Q: The target is bacterial ribonuclease VapC, possibly one domain of it.
Target sequence: MKYLLDTNFCIALIEEREVPRQRLERALVEGSALYLSSLVLYELSYGIHKSRHPKTSRGRLDRYLHLFHEVLDFTSKDAEKAGEIRAKLEKAAKPIGPYDVLIAGQALARDMILVTANVREFERVPGLVYQDWERG
Starting minibinder, 65 residues: MDIGEIFLRMLERRIEKLEKASPEEFGKIYENFMQIYRRAVAAGQRDMAERLLRRFLKVYRRKRQ

The two are predicted to dock like this:
Amino acid sequence: MKYLLDTNFCIALIEEREVPRQRLERALVEGSALYLSSLVLYELSYGIHKSRHPKTSRGRLDRYLHLFHEVLDFTSKDAEKAGEIRAKLEKAAKPIGPYDVLIAGQALARDMILVTANVREFERVPGLVYQDWERG
Amino acid sequence: MDIGEIFLRMLERRIEKLEKASPEEFGKIYENFMQIYRRAVAAGQRDMAERLLRRFLKVYRRKRQ
């Protein structure tokens, strides 16, 4: 299983806030791979540079990066899928946020399961496989 | 979350897999274990990871004989 974690999950993990620990641990123990999007890394980097203690926040990020199989660049193939998805959603009058469509496009282009609690937004995306680890 | 506990369980699972594995699977399990091992060491879990490596290698050597 290949899992792409959304931004809110990654922030909660890095800031050591409550995450669905048992589900995360089971996925890793059973041999599933976690992926970090460079789009999410962008948001984490922004948060670190705005934080009161950037060096400490960077250290936490670096430690938790070891749980990820790979940091994914956002490629032309990801972009083409995201553009296709955006067009489909607009035709269906069900647009989602511009950042969210990029993440959804990458998950689809890479055959990954998106881990998100924002089910109401991502359920609109045709063909996207997603899981809410807070709900099972 | 205790990142060390996660790495411990990941490494333990691969030892369990090796115990039950056929010879055709040994190489893949070895590579997978070492990948996790190196990540655990990089994450500051060296002492625990080295204990699990010694256990893994004991099983590995025994099963390759």
The poses and binding effects discussed here are all computed; none has been measured in a laboratory. Trial 1 makes R14L/E50K, in helices 1 and 3 of the binder. What happens?

A: A predicted loss, so the starting design remains the template. In it, the binder's Arg14 side chain hydrogen-bonds to the backbone of the target's Val29, while Glu50 has no steady contact with the target. With both changes, the model no longer settles on a firm pose, so there are no new contacts to read. The pair leaves open which change costs more.

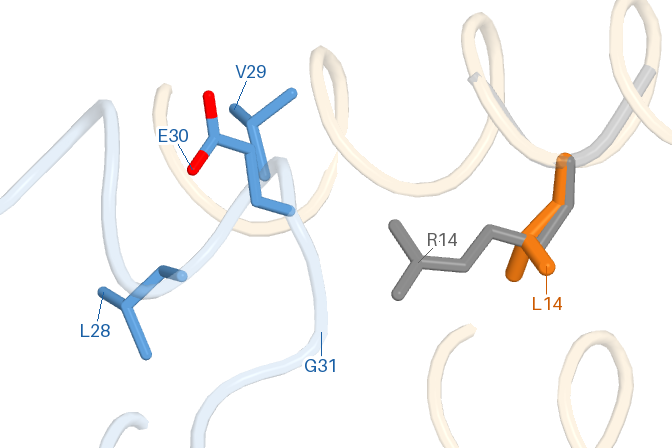
Close-up of R14L laid onto the earlier design's pose, with the old side chain gray, the new one orange, and the target's Leu28, Val29, Glu30 and Gly31 blue. The close-ups each come from a single predicted structure, whose polar contacts are dashed; only those that persist from model to model count as bonds in the text.

Q: Trial 2 makes K17R, near the end of helix 1. How does that compare with the template?

A: No clear predicted change, and the template stays. Lys17 has no steady contact with the target. Arg17 gains a side-chain hydrogen bond to the backbone of the target's Glu30, and the binder's Met1 gains a backbone hydrogen bond to Tyr64. Both residues at 17 are positively charged, so the swap is mild, and the extra bonds bring no visible benefit.

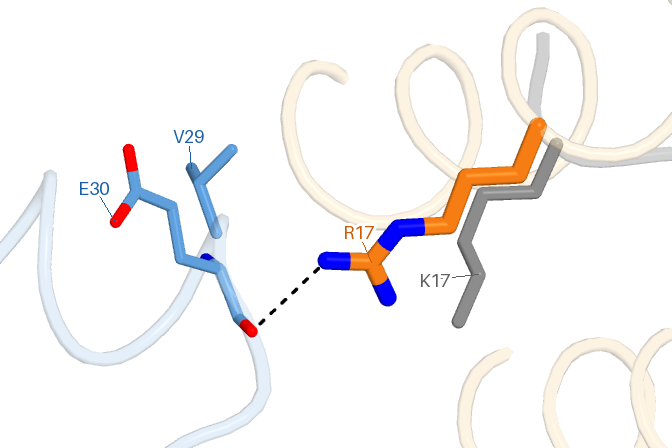
Close-up of K17R, with the target's Val29 and Glu30.

Q: Trial 3 makes L8E/R14L, both in helix 1. What do the predictions say?

A: A large predicted gain, and L8E/R14L becomes the template. The binder shifts on the target. Leu14 gives up Arg14's hydrogen bond and packs against Val29 instead, a plausible match of two nonpolar side chains. Ile6 now packs on the target's Arg21 and Tyr64, and Met1 gains a backbone hydrogen bond to Glu16, while Ala42 loses its backbone hydrogen bond to His66. Residue 8 has no steady target contact before or after, so the contacts don't show what L8E contributes. The gain belongs to the pair.

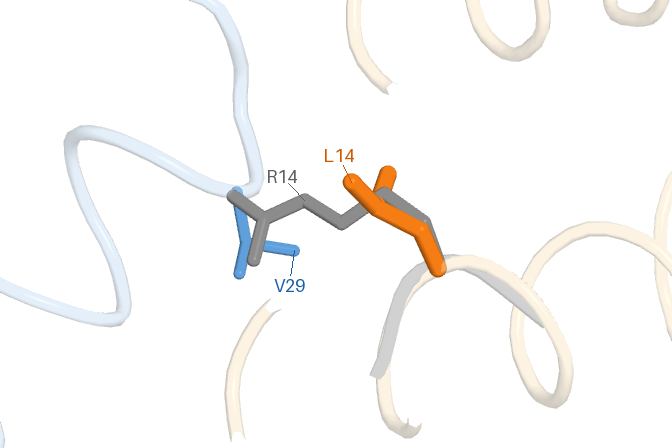
Close-up of R14L, with the old binder laid onto the new pose and the target's Val29 drawn.

Q: Trial 4 makes M10Q/R39K, in helices 1 and 2. How does it fare?

A: A large predicted loss; the template is unchanged. In the template, Met10 packs on the target's Glu25, Leu28 and Val29. The Arg39 side chain hydrogen-bonds to the backbone of Phe68 and also bonds to His69. With both changes, no dependable pose emerges. Glutamine's polar side chain probably suits the nonpolar surface of Leu28 and Val29 less well than methionine, whereas R39K keeps the positive charge. Still, this trial alone can't separate the two.

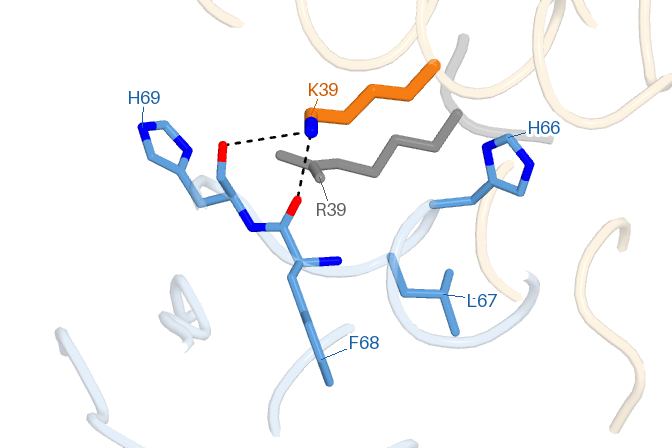
Close-up of R39K, with the target's His66, Leu67, Phe68 and His69.

Q: Trial 5 makes L14M/K17Y, along the same side of helix 1. What is the outcome?

A: The pair brings a large predicted loss and is not kept. Met14 still packs on the target's Val29, as Leu14 does. Tyr17 packs there too, where Lys17 only grazes Val29 and Glu30. Elsewhere, the binder's Arg13 loses its salt bridge with Glu25. These contacts don't explain so large a drop, and they show that more packing on one target residue need not mean better predicted binding.

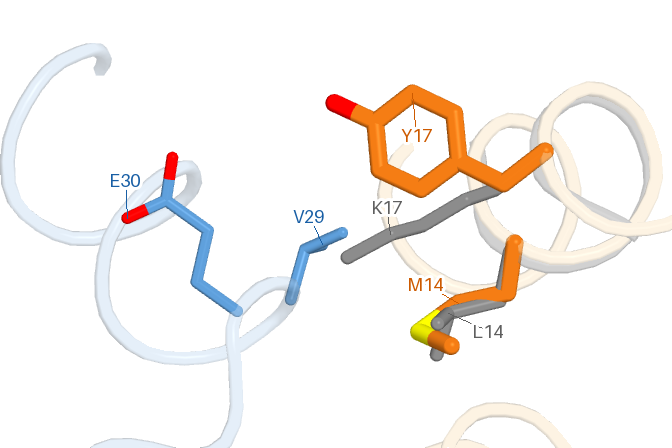
Close-up of L14M and K17Y, with the target's Val29 and Glu30.

Q: Trial 6 makes D2Q/L14F, pairing the loop at the start of the chain with helix 1. And the result?

A: Again a large predicted loss, leaving the template in place. Phe14 packs on Val29 just as Leu14 does, and Gln2 makes only slight contact with the target's Glu16 and Tyr64, where Asp2 makes none. Around them, contacts are traded: Ile3 gains a backbone hydrogen bond to Tyr64 but loses packing on Arg63, Ile6 exchanges Arg21 for Leu67, Ala42 regains its backbone bond to His66, and Met1 loses its own to Glu16. Phenylalanine's bulk may sit poorly at 14, but D2Q came with it and could share the blame.

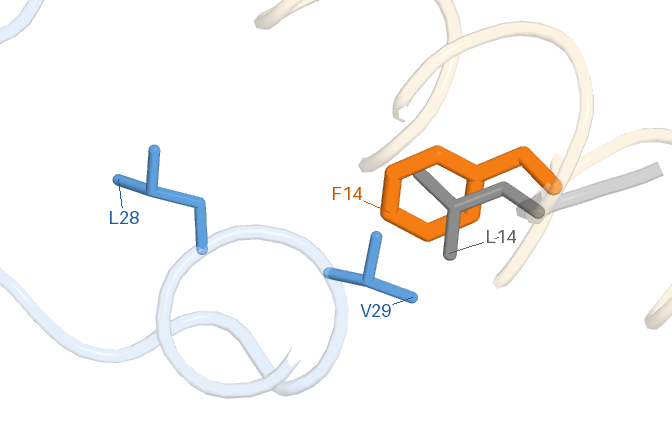
Close-up of L14F, with the target's Leu28 and Val29.

Q: Trial 7 makes F7E/A42I, two positions that both face the target's His66. What follows?

A: A large predicted loss, and the template holds. Phe7 packs on His66 and Leu67, while Ala42 touches His66 only lightly. The changed design has no reliable pose. A likely reason is that F7E puts a negative charge where an aromatic ring had covered nonpolar Leu67. The effect of A42I can't be read separately.

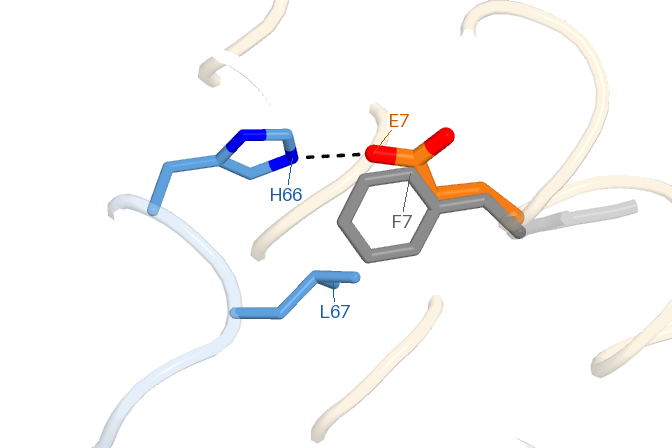
Close-up of F7E, with the target's His66 and Leu67.

Q: Trial 8 makes R46P, in helix 3. Does it matter?

A: The predictions show no real change, and the template is kept. Neither Arg46 nor Pro46 has a steady contact with the target, which fits the flat result. Proline often disturbs helices, so a neutral binding prediction here says little about how well the binder itself would fold.

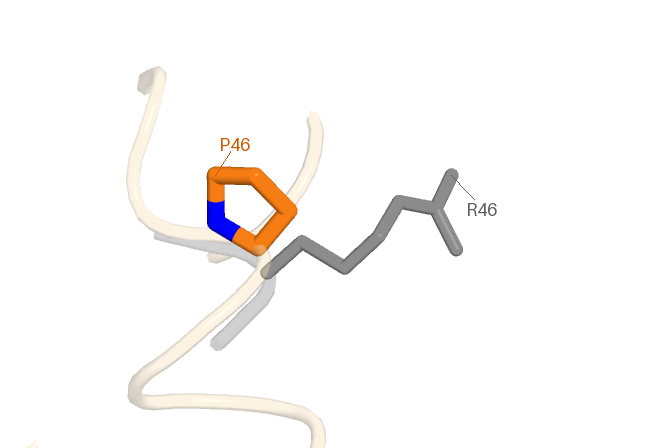
Close-up of R46P, where no target residue is close enough to be drawn.

Q: Trial 9 makes M1H/K17E, at the two ends of the binder's first segment. What is predicted?

A: Little or no difference, so the template stands. His1 keeps the backbone hydrogen bond to the target's Glu16 and the packing on Arg21 that Met1 has, and adds a backbone bond to Tyr64 and packing on Glu16. Glu17 grazes Val29, much as Lys17 does. The Arg13 salt bridge with Glu25 disappears, yet the overall prediction holds steady. Position 17 sits at the margin of the contact, which may be why reversing its charge is tolerated here.

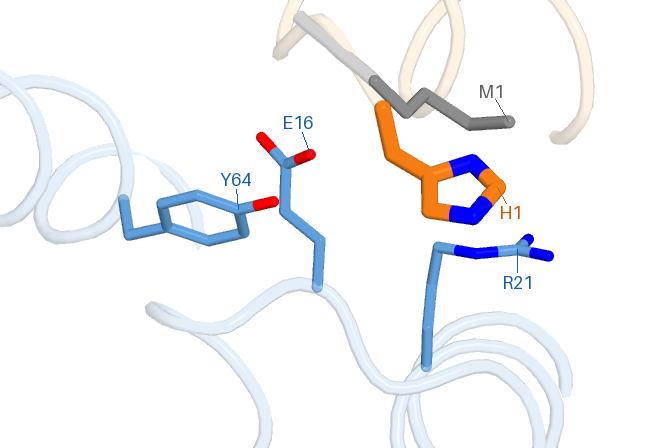
Close-up of M1H, with the target's Glu16, Arg21 and Tyr64.

Q: Trial 10 makes L14I/I36V, in helices 1 and 2. How does this pair do?

A: A predicted loss; neither change is carried forward. Ile14 packs on Val29, as Leu14 does. At 36, isoleucine packs on the target's Leu28, but the smaller valine hardly reaches it. Asn32 picks up packing on Gly31. The thinner cover over Leu28 may contribute to the loss, though the altered shape at 14 could matter as well.

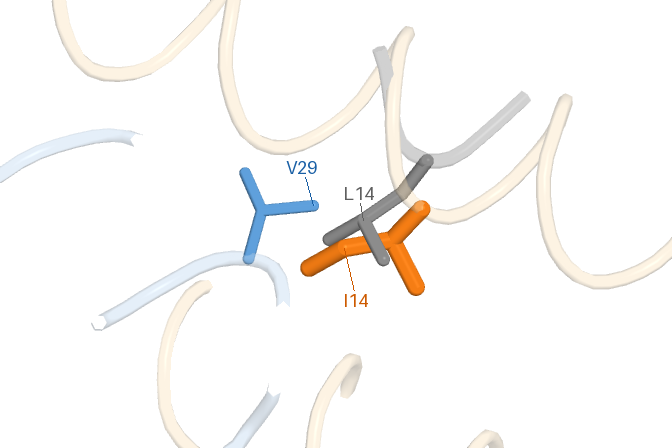
Close-up of L14I, with the target's Val29.

Q: Trial 11 makes R9Q/A42S, in helices 1 and 2. What happens?

A: A predicted loss, so the template remains. Arg9 packs on the target's Glu25 and forms a salt bridge with it, although it also lies near the like-charged Arg21. Gln9 only brushes both residues. Ser42 touches His66 as lightly as Ala42 does. Losing the charge pair with Glu25 is the likelier cost, but the trial doesn't isolate it.

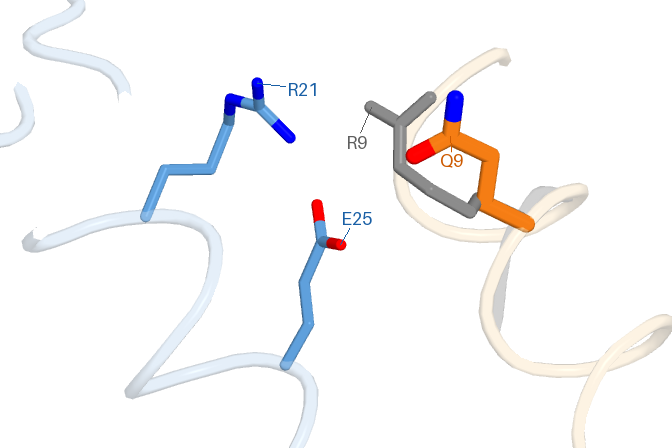
Close-up of R9Q, with the target's Arg21 and Glu25.

Q: Trial 12 makes R9Y/A42G, at the same two positions. Is this any different?

A: It too is a predicted loss, and the template stays. Tyr9 still packs on Glu25 but can't replace arginine's salt bridge, a plausible part of the cost. Gly42 forms a backbone hydrogen bond to His66. Other contacts are exchanged: Ile3 gains a backbone bond to Tyr64, Ile6 gains Leu67 but loses Arg21 and Glu25, Arg39 packs on His66, and Met1 loses its backbone bond to Glu16.

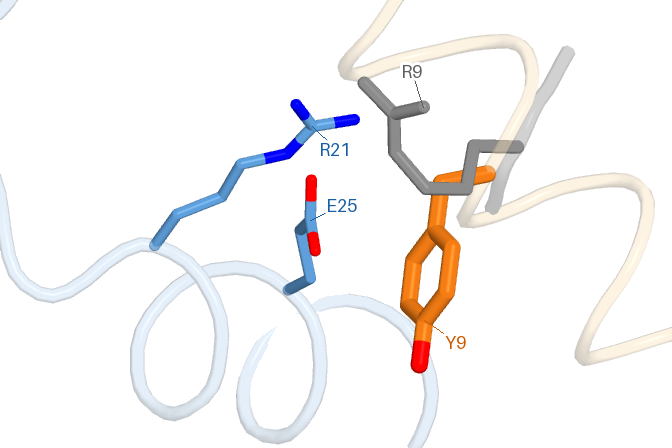
Close-up of R9Y, with the target's Arg21 and Glu25.

Q: Trial 13 makes R9F alone. What does the single change show?

A: A large predicted loss, this time isolated to position 9. Phe9 packs on the target's Glu25 and Val29, and Met1, Ile6 and Ala42 pick up packing on Glu25, Leu67 and His66 respectively. Against that, Arg9's salt bridge is gone, as are Met1's backbone bond to Glu16, Ile3's packing on Arg63 and Ile6's on Arg21. An uncharged ring can't pair with Glu25's negative charge, which probably outweighs the added packing. The template keeps Arg9.

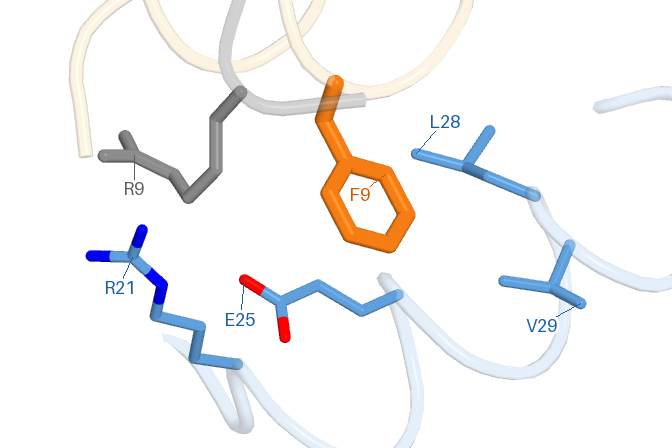
Close-up of R9F, with the target's Arg21, Glu25, Leu28 and Val29.

Q: Trial 14 makes R13D/R39I, in helices 1 and 2. What is the prediction?

A: A large predicted loss, with the template unchanged. Arg13 forms a salt bridge with the target's Glu25 and packs on Val29, and Arg39 has its hydrogen bonds to Phe68's backbone and to His69. The changed design yields no trustworthy pose. Aspartate at 13 would bring a negative charge towards Glu25, so repulsion is a reasonable suspicion. R39I also removes a charge, and the two effects remain tangled.

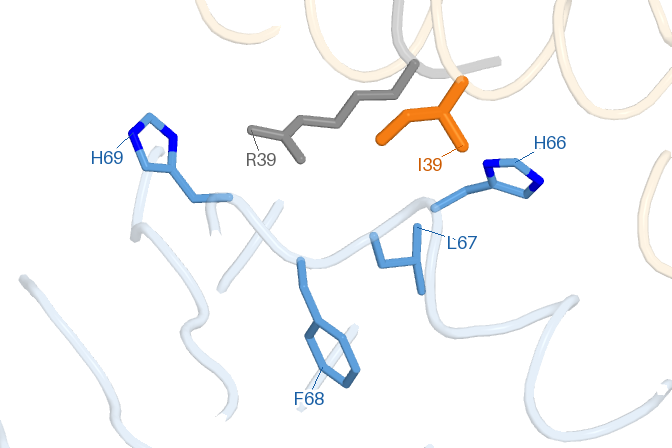
Close-up of R39I, with the target's His66, Leu67, Phe68 and His69.

Q: Trial 15 makes R39K on its own. Does the template notice?

A: Hardly: no clear change is predicted, and Arg39 stays. Lys39 gives up the hydrogen bonds to Phe68 and His69 and packs on Leu67 instead. Keeping a long, positively charged side chain may be enough here. The result also casts suspicion on M10Q for the large loss in trial 4, since R39K alone costs little.

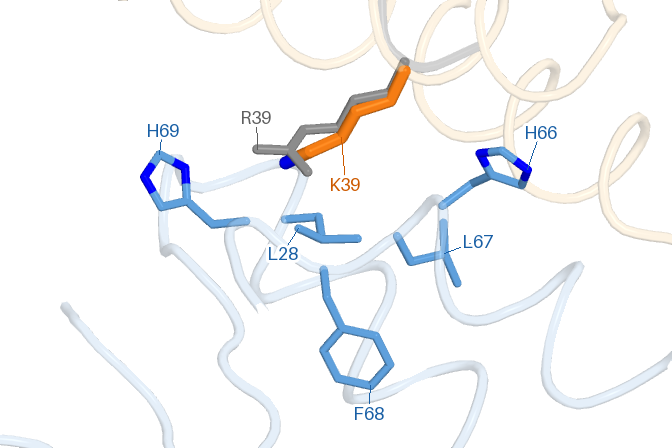
Close-up of R39K, with the target's Leu28, His66, Leu67, Phe68 and His69.

Q: Trial 16 makes Q35K/A42L, both in helix 2. What do these do?

A: A predicted gain, and both changes enter the template. Leu42 packs on the target's His66 and forms a backbone hydrogen bond to it, where Ala42 made only light contact. Lys35 just grazes Gly31. Ile3 gains a backbone bond to Tyr64, while Met1 loses its bond to Glu16, and Ile6 its packing on Glu25 and Tyr64. Leucine's larger nonpolar side chain plausibly covers His66 better, but Q35K may also contribute.

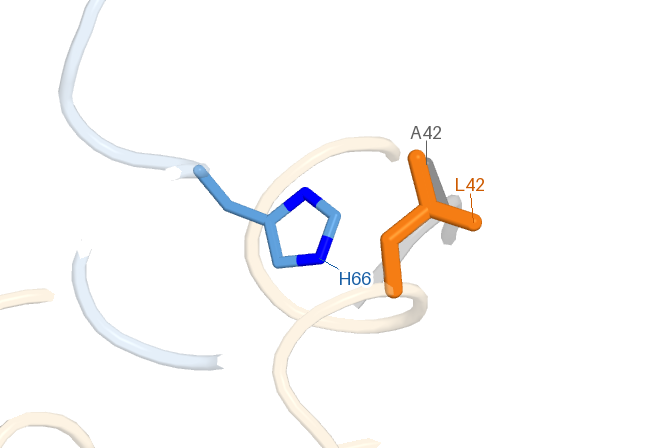
Close-up of A42L, with the target's His66.

Q: Trial 17 makes M10Q/K35R on the new template. What comes of it?

A: A large predicted loss, so the template is untouched. Met10 again packs on Glu25, Leu28 and Val29, and Lys35 barely meets Gly31. With the pair changed, the pose becomes uncertain. K35R preserves the charge at a lightly used position, and M10Q has now accompanied two large losses. Its polar side chain on a largely nonpolar patch is the better suspect, though it is never tested alone.

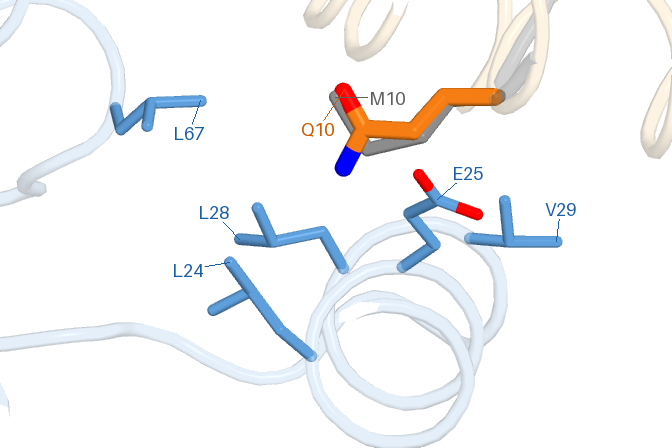
Close-up of M10Q laid onto the earlier design's pose, with the target's Leu24, Glu25, Leu28, Val29 and Leu67.

Q: Trial 18 makes R13M, in helix 1. How does the single change compare?

A: A predicted gain, and R13M joins the template. In the current pose, Arg13 packs only on the target's Val29. Met13 packs on Val29, Glu25 and Arg26. Arg9 also no longer sits close to the like-charged Arg21. A flexible, uncharged side chain seems to suit this spot, probably by adding contact without needing a charged partner.

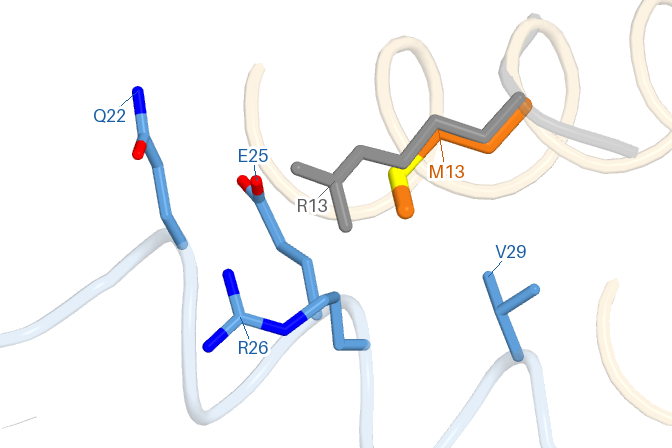
Close-up of R13M, with the target's Gln22, Glu25, Arg26 and Val29.

Q: Trial 19 makes M1Q/R39I, in the opening loop and helix 2. What is the outcome?

A: A predicted loss, and the template stays as it is. Gln1 packs on the target's Arg21, as Met1 does. Arg39 lightly touches Leu28 and the stretch from His66 to His69, whereas Ile39 packs on His66 alone. Phe7 and Leu42 both lose their packing on His66, which may explain the drop. Suspicion falls on R39I, but M1Q isn't excluded.

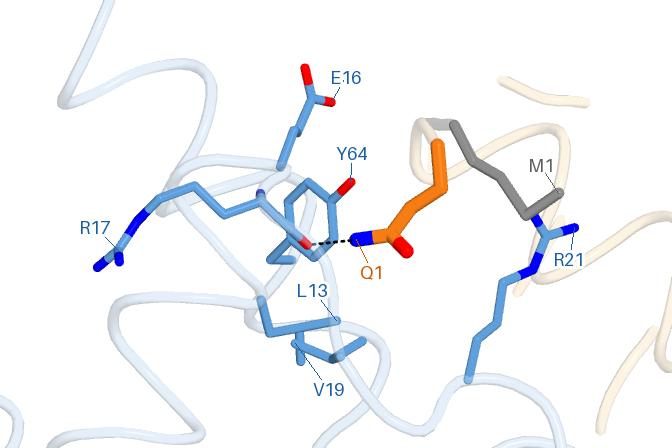
Close-up of M1Q, with the target's Leu13, Glu16, Arg17, Val19, Arg21 and Tyr64.

Q: Which design is best after all these trials?

A: The template from trial 18, which carries L8E, R13M, R14L, Q35K and A42L. It is a large predicted gain over the starting design, with a confidently modelled interface.
Final design: MDIGEIFERMLEMLIEKLEKASPEEFGKIYENFMKIYRRAVLAGQRDMAERLLRRFLKVYRRKRQ

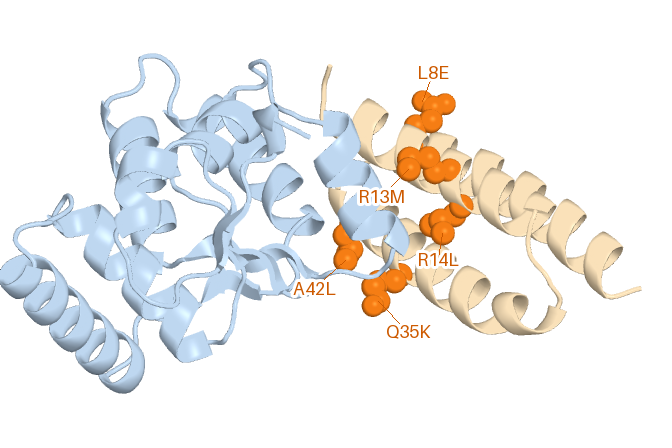
The whole final complex, with the target pale blue, the binder pale orange, and the side chains that differ from the start shown as orange spheres.

Q: So what does this target want from a binder?

A: The predictions favor a mostly nonpolar face on helix 1, supported by helix 2. Around the target's Leu28 and Val29, that means Met10, Met13 and Leu14, with Ile36 alongside. Keep 10 nonpolar: glutamine accompanies a large loss both times. At 13, methionine helps on its own, while aspartate appears in a failed pair. At 14, leucine is the safest choice, since methionine, phenylalanine and isoleucine all come with losses, though never alone.

Near His66 and Leu67, keep an aromatic residue at 7 and favor leucine at 42. A negative charge at 7 is best avoided, though both lessons come from paired changes. At 39, keep a long, positive side chain: lysine does about as well as arginine, while isoleucine appears only in losing pairs.

Position 9 wants arginine, facing the target's Glu25. Phenylalanine there is a large loss by itself, and glutamine and tyrosine fare badly in pairs. Position 17 is more forgiving, accepting arginine alone and glutamate beside M1H, though tyrosine appears in a losing pair. Above all, judge the whole pose, because several changes add a local contact and still lose predicted binding.